# Nanobody design against a SnoaL-like domain-containing protein

Target, from unclassified Porticoccaceae: MKSVEQRIQTLEDRQALQELTSSYLIALDDAADLEQLLNHFTDDAVFDMTALDYPTFEGMAALRELFTGAFASMNHSAHYATNFKIDSLEQDRASARTHAMGMGVPVEGESVLFYVQYHLQFQRINGNWKIKSLRGQPLMPIS

Starting nanobody, numbered sequentially rather than by an antibody scheme: QVQLQESGGGLVQPGGSLRLSCAASGTTFSPFGLGWYRQAPGKERELVASIFVTDGTRYAESVEGRFTISRDNVKNTLYLQMNSLKPEDTAMYYCRDFLYGSWGQGTQVTVSS

Co-folded model of the target and the binder:
Amino acid sequence: MKSVEQRIQTLEDRQALQELTSSYLIALDDAADLEQLLNHFTDDAVFDMTALDYPTFEGMAALRELFTGAFASMNHSAHYATNFKIDSLEQDRASARTHAMGMGVPVEGESVLFYVQYHLQFQRINGNWKIKSLRGQPLMPIS
Amino acid sequence: QVQLQESGGGLVQPGGSLRLSCAASGTTFSPFGLGWYRQAPGKERELVASIFVTDGTRYAESVEGRFTISRDNVKNTLYLQMNSLKPEDTAMYYCRDFLYGSWGQGTQVTVSS
């Protein structure tokens, strides 16, 4: 039988994972503070959008390259994540899925819109949850 | 909207070299990142080289040391220098702008003895 403290920790962890995911997407859309955005990830995190024919970015140097490019390419962006579902939760590791609709107005060219499922893995580092991996799967084509 | 046109493919002997070019029109390349992909008959399309806004480059293990990606922002052109070509490099080669996601017609590279 789990203690009251263990049950409270579980609830706090579930809320923290959802908040972390939302905070990352807001930081990405704000495009105001690269270091604050990068702090959502572990030092060895993997960003994998190969299912959308995109390269994989692994580790903090690669993530910095990715998000520098993302900030430079968009005048406006918005990510809406819904259907956040925790698939597993252990003391220091967790996994979740969420559906995301992303839209943006690039600095040049036409607006973009996509629908993806994010698969996230999380790791607790020094008492704080971080994103260990983020993998995208396309949900539907846009026509 | 960006339109992409690859060129510079052809027939070459093993050990030979080719330089592929990719010209963008309609608009310039995005500041995000650019890549070269290839697809051999009956195989999945694979990313072989990429270059990012930071000028950082990455290569598939199968081409590392032999291929070099570069860009010329004045000419709005992406390049792939391919050296020490092998029969396994035979494929249709495509460039891609990672932000816009469009594919061109491709340029054929054939390496045969």
């Amino acid at each position: 039988m789990k203690s009251v403290e263990q049950r409270i920790q579980t609830l706090e962890d579930r809320q923290a994972l959802q908040e972390l995911t939302s905070s990352y997407l807001i930081a990405l859309d704000d495009a105001a503070d690269l270091e604050q955005l990068l702090n959502h990830f572990t030092d060895d995190a993997v960003f994998d959008m190969t299912a959308l024919d995109y390269p994989t970015f692994e580790g903090m140097a690669a993530l910095r390259e990715l998000f520098t490019g993302a900030f430079a390419s968009m005048n406006h962006s918005a990510h809406y994540a819904t259907n956040f579902k925790i698939d597993s939760l252990e003391q220091d590791r967790a996994s979740a899925r969420t559906h995301a609709m992303g839209m943006g107005v690039p600095v040049e060219g036409e607006s973009v819109l996509f629908y993806v499922q994010y698969h996230l893995q999380f790791q607790r580092i020094n008492g704080n949850w971080k994103i260990k991996s983020l993998r995208g799967q396309p949900l539907m084509p846009i026509s | 909207q960006v339109q992409l046109q690859e060129s510079g493919g052809g027939l070459v002997q093993p050990g030979g070299s080719l330089r592929l070019s990719c010209a963008a029109s309609g608009t310039t390349f995005s500041p995000f990142g650019l890549g070269w992909y290839r697809q051999a008959p009956g195989k999945e399309r694979e990313l072989v080289a990429s270059i990012f806004v930071t000028d950082g480059t990455r290569y598939a293990e199968s081409v590392e040391g032999r291929f070099t990606i570069s860009r010329d922002n004045v000419k709005n052109t992406l390049y792939l220098q391919m050296n020490s070509l092998k029969p396994e490099d035979t494929a249709m080669y495509y460039c891609r702008d990672f932000l816009y996601g469009s594919w061109g017609q491709g340029t054929q590279v054939t390496v045969s003895s």

All structures were modelled, and every effect on binding was predicted from those models rather than measured.

## The CDR1 and CDR3 contacts

The first variant changed phenylalanine 32 to lysine in CDR1, and phenylalanine 98 and leucine 99 to arginine in CDR3. The predicted verdict was greatly reduced binding. No reliable pose emerged. The original side chains had rested against the target's Tyr54, Pro55, Leu66, Gly69, Ala70 and Pro106, a largely nonpolar surface that probably could not accommodate so much charge.

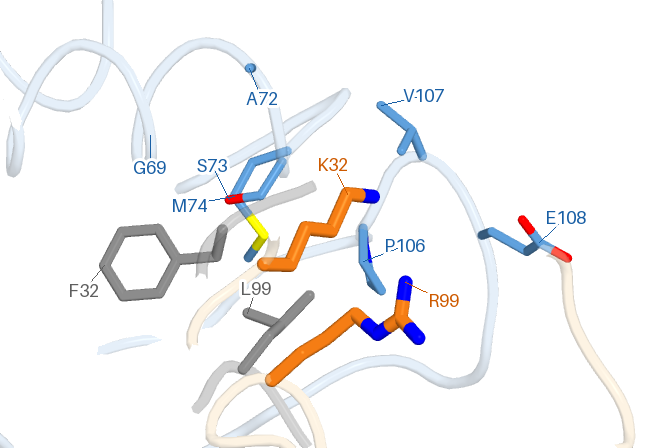
Phenylalanine 32 to lysine and leucine 99 to arginine, laid onto the earlier pose near target Gly69, Met74 and Pro106, with old side chains gray, new ones orange and target residues blue. Only one of the repeated predictions is pictured each time, with dashes for its possible hydrogen bonds; some don't hold up in repeat predictions, and the text doesn't count them.

Predicted binding after changing proline 31 and leucine 99 to alanine was weaker. Ala31 kept the target's Ala72 but lost Ser73 and Val107, while Ala99 left Pro106 and only grazed Ser73. Both smaller side chains covered less surface, so either could have been responsible.

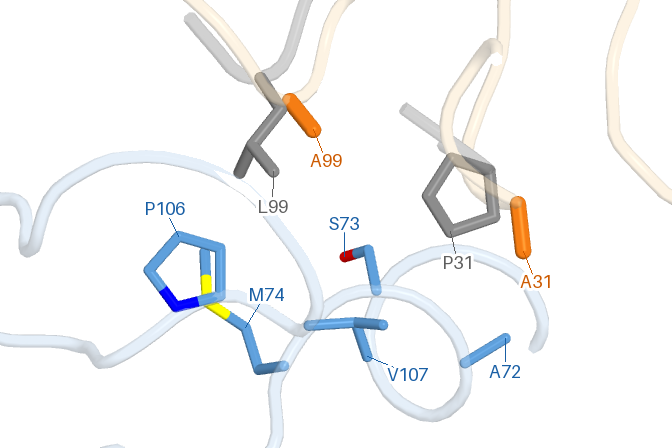
Proline 31 and leucine 99 to alanine, beside target Ala72, Ser73, Pro106 and Val107.

With threonine 28 to serine and phenylalanine 98 to tyrosine, modelled affinity increased, and this variant became the incumbent, the best design so far. Ser28 gave up threonine's hydrogen bond to the target's Glu108. Tyr98 preserved the ring packing on target Tyr54 and Pro55 and added a backbone hydrogen bond to Tyr54, while the binder's Phe32 and Leu99 gained contact with target Ser73. Neither change could be credited alone.

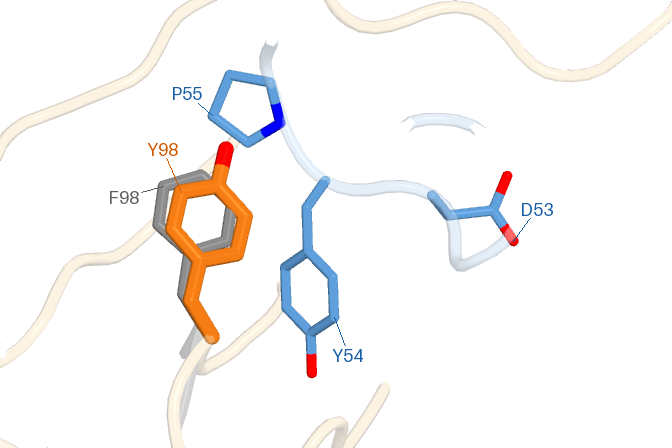
Phenylalanine 98 to tyrosine, beside target Asp53, Tyr54 and Pro55.

## The target helix and the loops facing it

The next variant combined phenylalanine 32 to leucine with glycine 56 to tyrosine and arginine 58 to glutamine in CDR2, and the computed result was a gain over the incumbent. Leu32 traded the target's Leu66 and Gly69 for Tyr54, keeping Ala70. Tyr56 lay against the helix at Ala62 and Glu65, which glycine had hardly reached, and Gln58 retained arginine's hydrogen bond to the backbone of target Thr56. The added ring surface plausibly helped, although it was not tested alone. All three changes were carried forward.

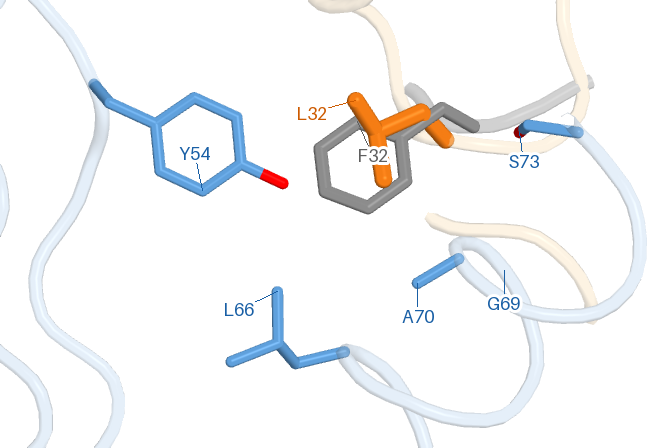
Phenylalanine 32 to leucine, among target Tyr54, Leu66, Gly69, Ala70 and Ser73.

For proline 31 to isoleucine, the predicted effect on binding was a decrease. Ile31 held the target's Ala72 but not Ser73, and its neighbour Leu32 lost a backbone hydrogen bond to Ser73. Since alanine had also shed that contact, proline's rigid ring may have mattered more than side-chain size.

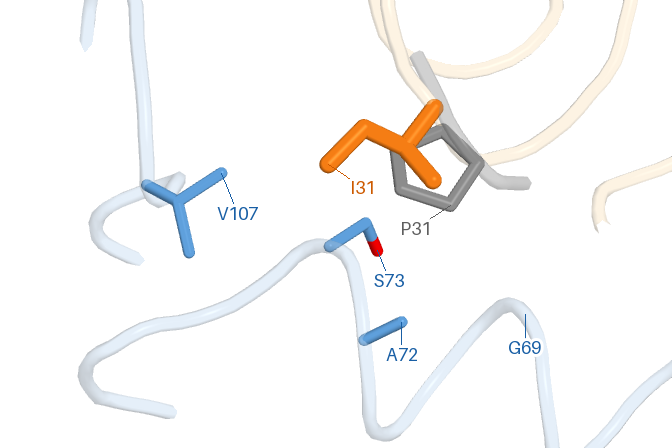
Proline 31 to isoleucine, near target Gly69, Ala72, Ser73 and Val107.

The computed verdict on serine 28 to threonine with glutamine 58 to arginine, both starting residues, was reduced binding. Each position still hydrogen-bonded to its target partner, Glu108 and Thr56 respectively. The losses lay nearby: the binder's Thr27 came off Glu108, while its Phe52 and Thr54 lost contacts with target Glu65. This suggested a small shift in how the loops sat.

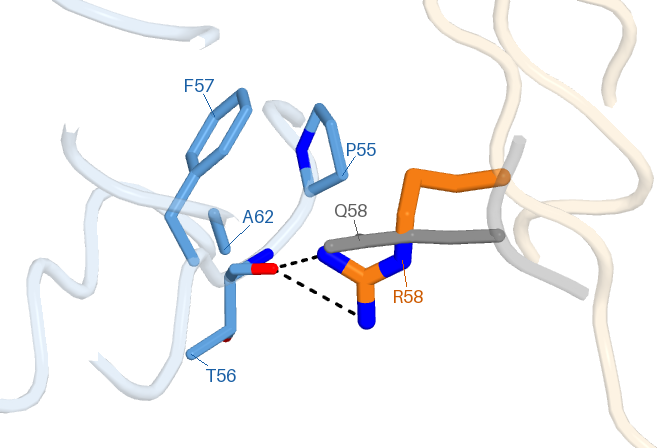
Glutamine 58 to arginine, near target Pro55, Thr56, Phe57 and Ala62.

After tyrosine 56 to lysine and tyrosine 98 to phenylalanine, binding was predicted to be much weaker. Lys56 touched the target's Glu65 but not Ala62, and the binder's Val53 and Thr54 also lost helix contacts. Phe98 kept tyrosine's packing and made a backbone hydrogen bond to target Tyr54. The visible damage thus lay mainly along the helix, though a role for the missing hydroxyl at 98 could not be excluded.

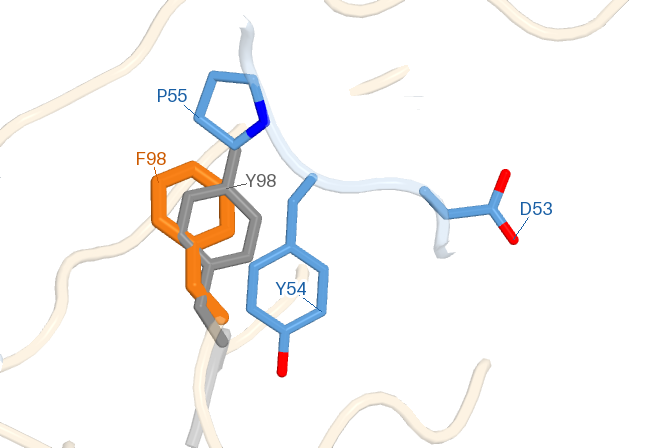
Tyrosine 98 to phenylalanine, beside target Asp53, Tyr54 and Pro55.

## Around the target's Asp53 to Phe57

With phenylalanine 52 to arginine in CDR2 and tyrosine 98 to leucine, predicted affinity fell far below the incumbent's. The model could not place this binder with confidence. Both rings had packed on the target's Pro55, with Phe52 also reaching Phe57 and Glu65, and Tyr98 reaching Tyr54. Removing them together probably dismantled the core of the interface.

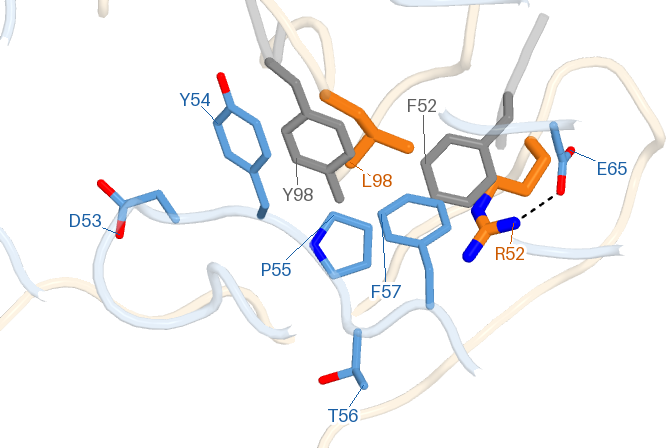
Phenylalanine 52 to arginine and tyrosine 98 to leucine, around target Tyr54, Pro55, Phe57 and Glu65.

When arginine 96 to methionine in CDR3 was examined, the modelled result was a loss in binding. Arginine had hydrogen-bonded to the backbone of the target's Leu52 and Asp53. Methionine packed on Asp53 and Tyr54 but had no side-chain donor to replace those bonds, which likely explained the drop. The framework's Tyr37 also stopped packing on target Asp53.

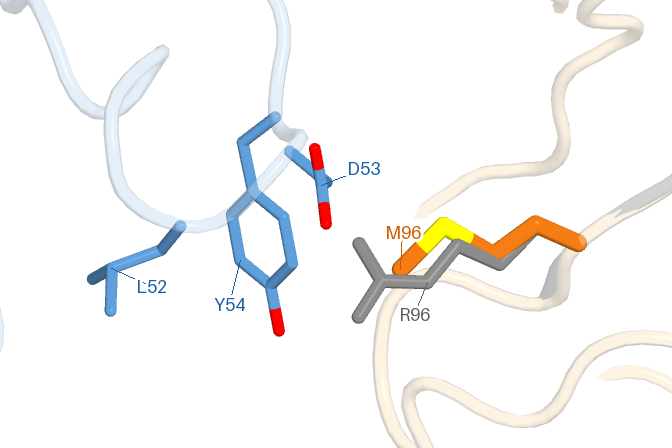
Arginine 96 to methionine, beside target Leu52, Asp53 and Tyr54.

The expected effect of tyrosine 98 to tryptophan was a decrease in binding. The larger ring kept the target's Tyr54 and Pro55 and extended to Phe57. However, the binder's Leu32 lost Tyr54 and its Phe52 lost Pro55, so tryptophan appeared to gain surface by crowding out its neighbours.

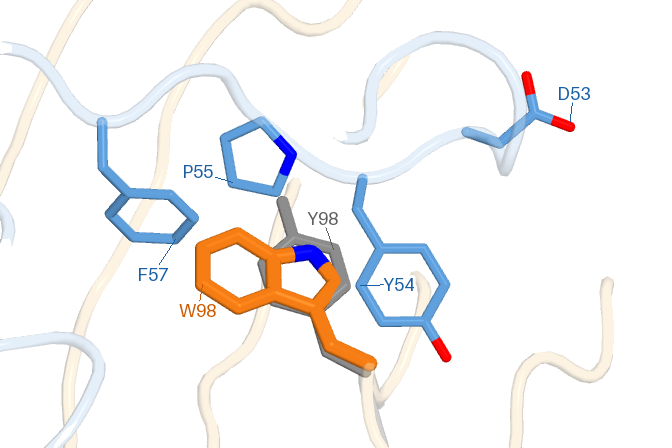
Tyrosine 98 to tryptophan, against target Tyr54, Pro55 and Phe57.

For phenylalanine 52 to histidine, tyrosine 98 to proline and tyrosine 100 to serine, the predicted verdict was sharply reduced binding. No dependable pose was found. Both rings on the target's Pro55 had again been replaced, and the CDR3 residue that hydrogen-bonded to the backbone of target Glu108 was shortened too. Proline might also have distorted CDR3, but the causes could not be separated.

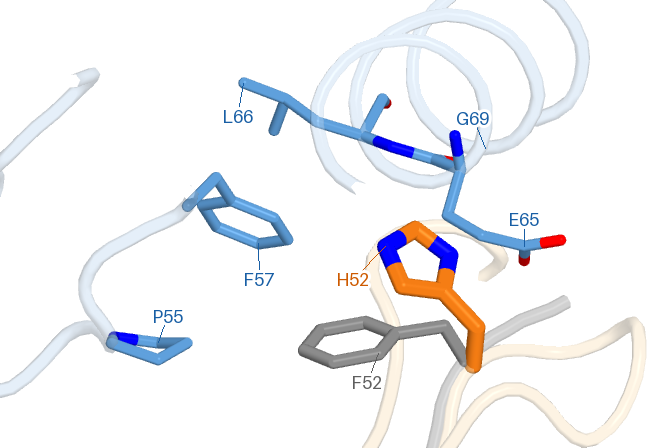
Phenylalanine 52 to histidine, laid onto the earlier pose near target Pro55, Phe57 and Glu65.

## Along CDR1

Computed binding after threonine 27 to histidine and serine 28 to arginine was about the same, and the incumbent stayed. His27 kept the contact with the target's Glu108 and added Gly109. Arg28 made the same backbone hydrogen bond to Glu108 as serine, with no sign of a salt bridge. Such a bond needs no particular side chain, which may explain the tolerance.

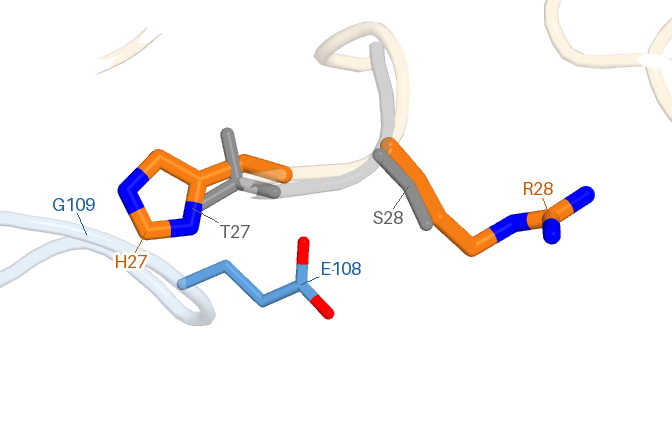
Threonine 27 to histidine and serine 28 to arginine, beside target Glu108 and Gly109.

With leucine 32 to valine, modelled affinity decreased. Leucine had packed on the target's Tyr54 and Ala70 and made a backbone hydrogen bond to Ser73, whereas valine merely brushed Gly69 and Ser73. It was probably too short for a space that both leucine and phenylalanine had reached into.

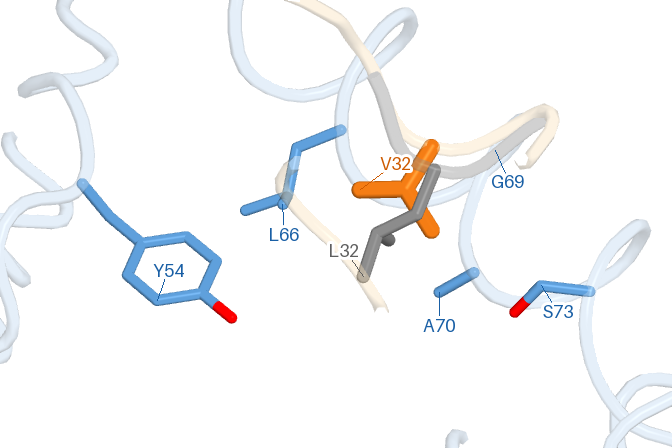
Leucine 32 to valine, among target Tyr54, Gly69, Ala70 and Ser73.

Phenylalanine 29 to isoleucine gave a predicted gain in binding and produced the new incumbent. Neither side chain touched the target consistently, so the effect was presumably indirect, through the shape of CDR1. The binder's Ser28 gained a hydrogen bond to target Glu108, Pro31 reached Gly69, and Leu32 packed on Ser73. In exchange, Leu32 lost target Tyr54 and its bond to Ser73, and the binder's Tyr100 lost its bond to Glu108.

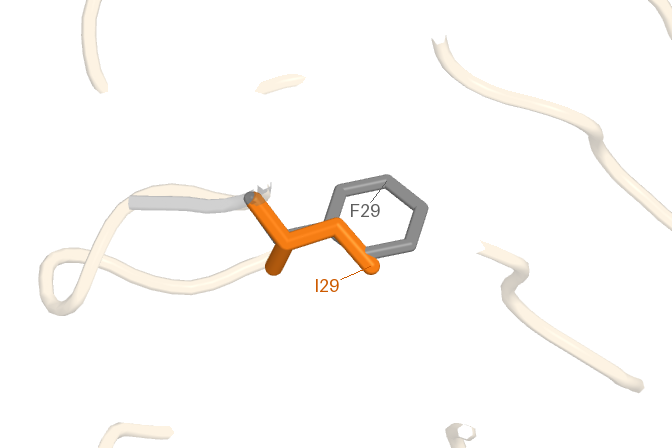
Phenylalanine 29 to isoleucine, with no target residue close enough to be drawn.

## CDR3 and its neighbours

For tyrosine 98 to glutamate, the computed effect on binding was a decrease. Glu98 still touched the target's Tyr54 but lost Pro55 and the backbone hydrogen bond. CDR2 picked up helix contacts while CDR1 shed others. A carboxylate was probably a poor substitute for a ring here, especially near the target's acidic Asp53.

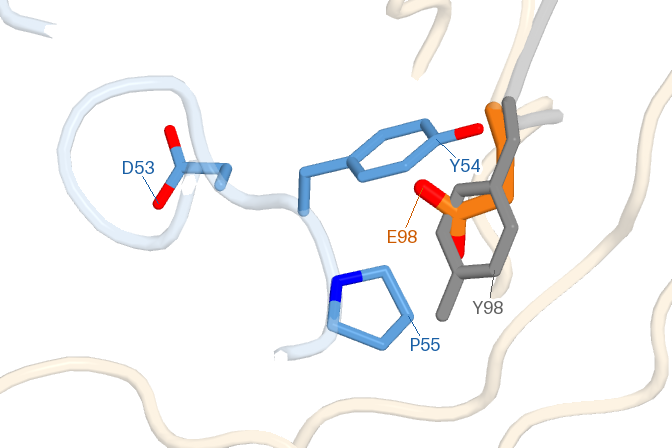
Tyrosine 98 to glutamate, beside target Asp53, Tyr54 and Pro55.

The modelled verdict on serine 50 to threonine in CDR2, arginine 96 to tryptophan and leucine 99 to tyrosine was greatly reduced binding. Thr50 gained packing on the target's Pro55, and Tyr99 added Met74 and hydrogen bonds to the backbone of Glu110 and Val112. Trp96, however, lost target Tyr54 and the bond to Leu52, and CDR1 loosened from Glu108 and Gly69. Losing arginine likely contributed, as it had with methionine, and the new contacts did not compensate.

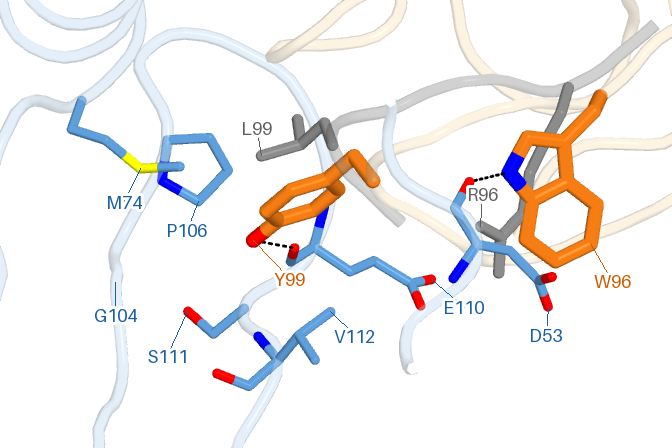
Leucine 99 to tyrosine and arginine 96 to tryptophan, near target Asp53, Met74, Pro106, Glu110 and Val112.

After glycine 101 to tyrosine in CDR3, predicted binding was weaker. Glycine had made a backbone hydrogen bond to the target's Tyr54, which tyrosine exchanged for packing on Ile142. The binder's Pro31, Thr54 and Tyr56 each lost a helix contact, suggesting that the bulky ring had nudged the whole pose.

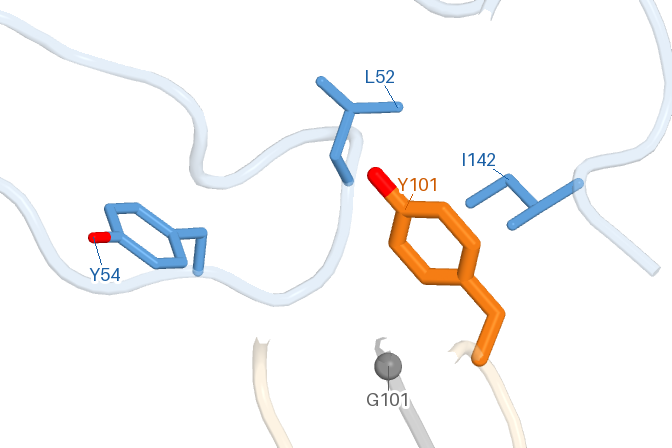
Glycine 101 to tyrosine, near target Leu52, Tyr54 and Ile142.

With phenylalanine 52 to tyrosine and leucine 99 to aspartate, computed affinity dropped far below the incumbent's. Tyr52 kept the target's Pro55 and Phe57 but lost Glu65, and the binder's Val53 and Thr54 lost their backbone hydrogen bonds to that glutamate. Asp99 only skimmed target Pro106 and Val112, where leucine had packed. Either the added hydroxyl or the charge on a nonpolar patch could have been costly.

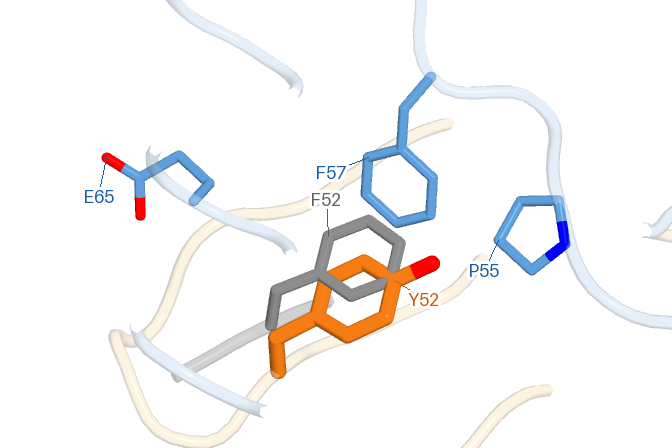
Phenylalanine 52 to tyrosine, beside target Pro55, Phe57 and Glu65.

## What the predictions favored

The best design overall was the variant that introduced isoleucine 29: QVQLQESGGGLVQPGGSLRLSCAASGTSISPLGLGWYRQAPGKERELVASIFVTDYTQYAESVEGRFTISRDNVKNTLYLQMNSLKPEDTAMYYCRDYLYGSWGQGTQVTVSS

It also carried Ser28, Leu32, Tyr56, Gln58 and Tyr98. Its interface was modelled with confidence, and its predicted binding was far stronger than the starting nanobody's.

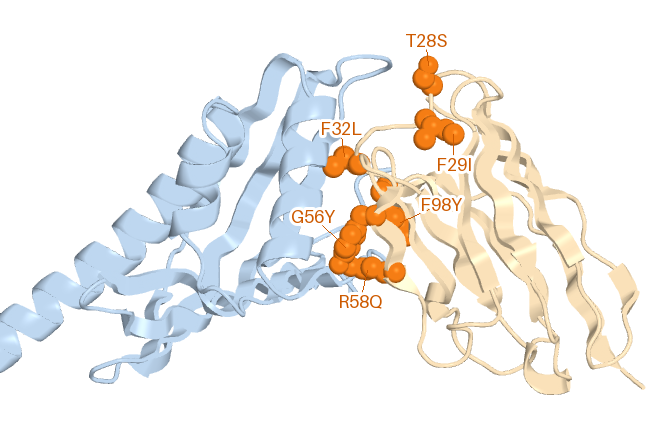
The whole final complex, with the target pale blue, the binder pale orange and side chains that differ from the start as orange spheres.

Around the target's Tyr54, Pro55 and Phe57, the predictions favored aromatic rings of moderate size: phenylalanine at binder position 52 and tyrosine at 98. Arg96 supplied hydrogen bonds to the backbone of target Leu52 and Asp53, and Gly101 left room for a close approach to Tyr54. The framework's Tyr37, Leu47 and Trp103 supported this region but were never varied.

Along the target helix, the favored designs had tyrosine at 56 against Ala62 and Glu65, Val53 and Thr54 bonded to Glu65, proline at 31 and leucine at 32. Isoleucine was preferred at 29 despite making no steady contact, and leucine at 99 suited the target's Pro106 and Val112. Ser28 and Gln58 were favored as a pair over the starting residues, although positions 27 and 28 also tolerated larger polar side chains.

The predictions argued against charge on the nonpolar contacts at 32, 52, 98 and 99, shorter side chains at 32 and 99, extra bulk at 98 and 101, and replacing Pro31 or Arg96. Several of these lessons rested on combined changes. Throughout, a new contact tended not to improve predicted binding when it pulled neighbouring residues off the target.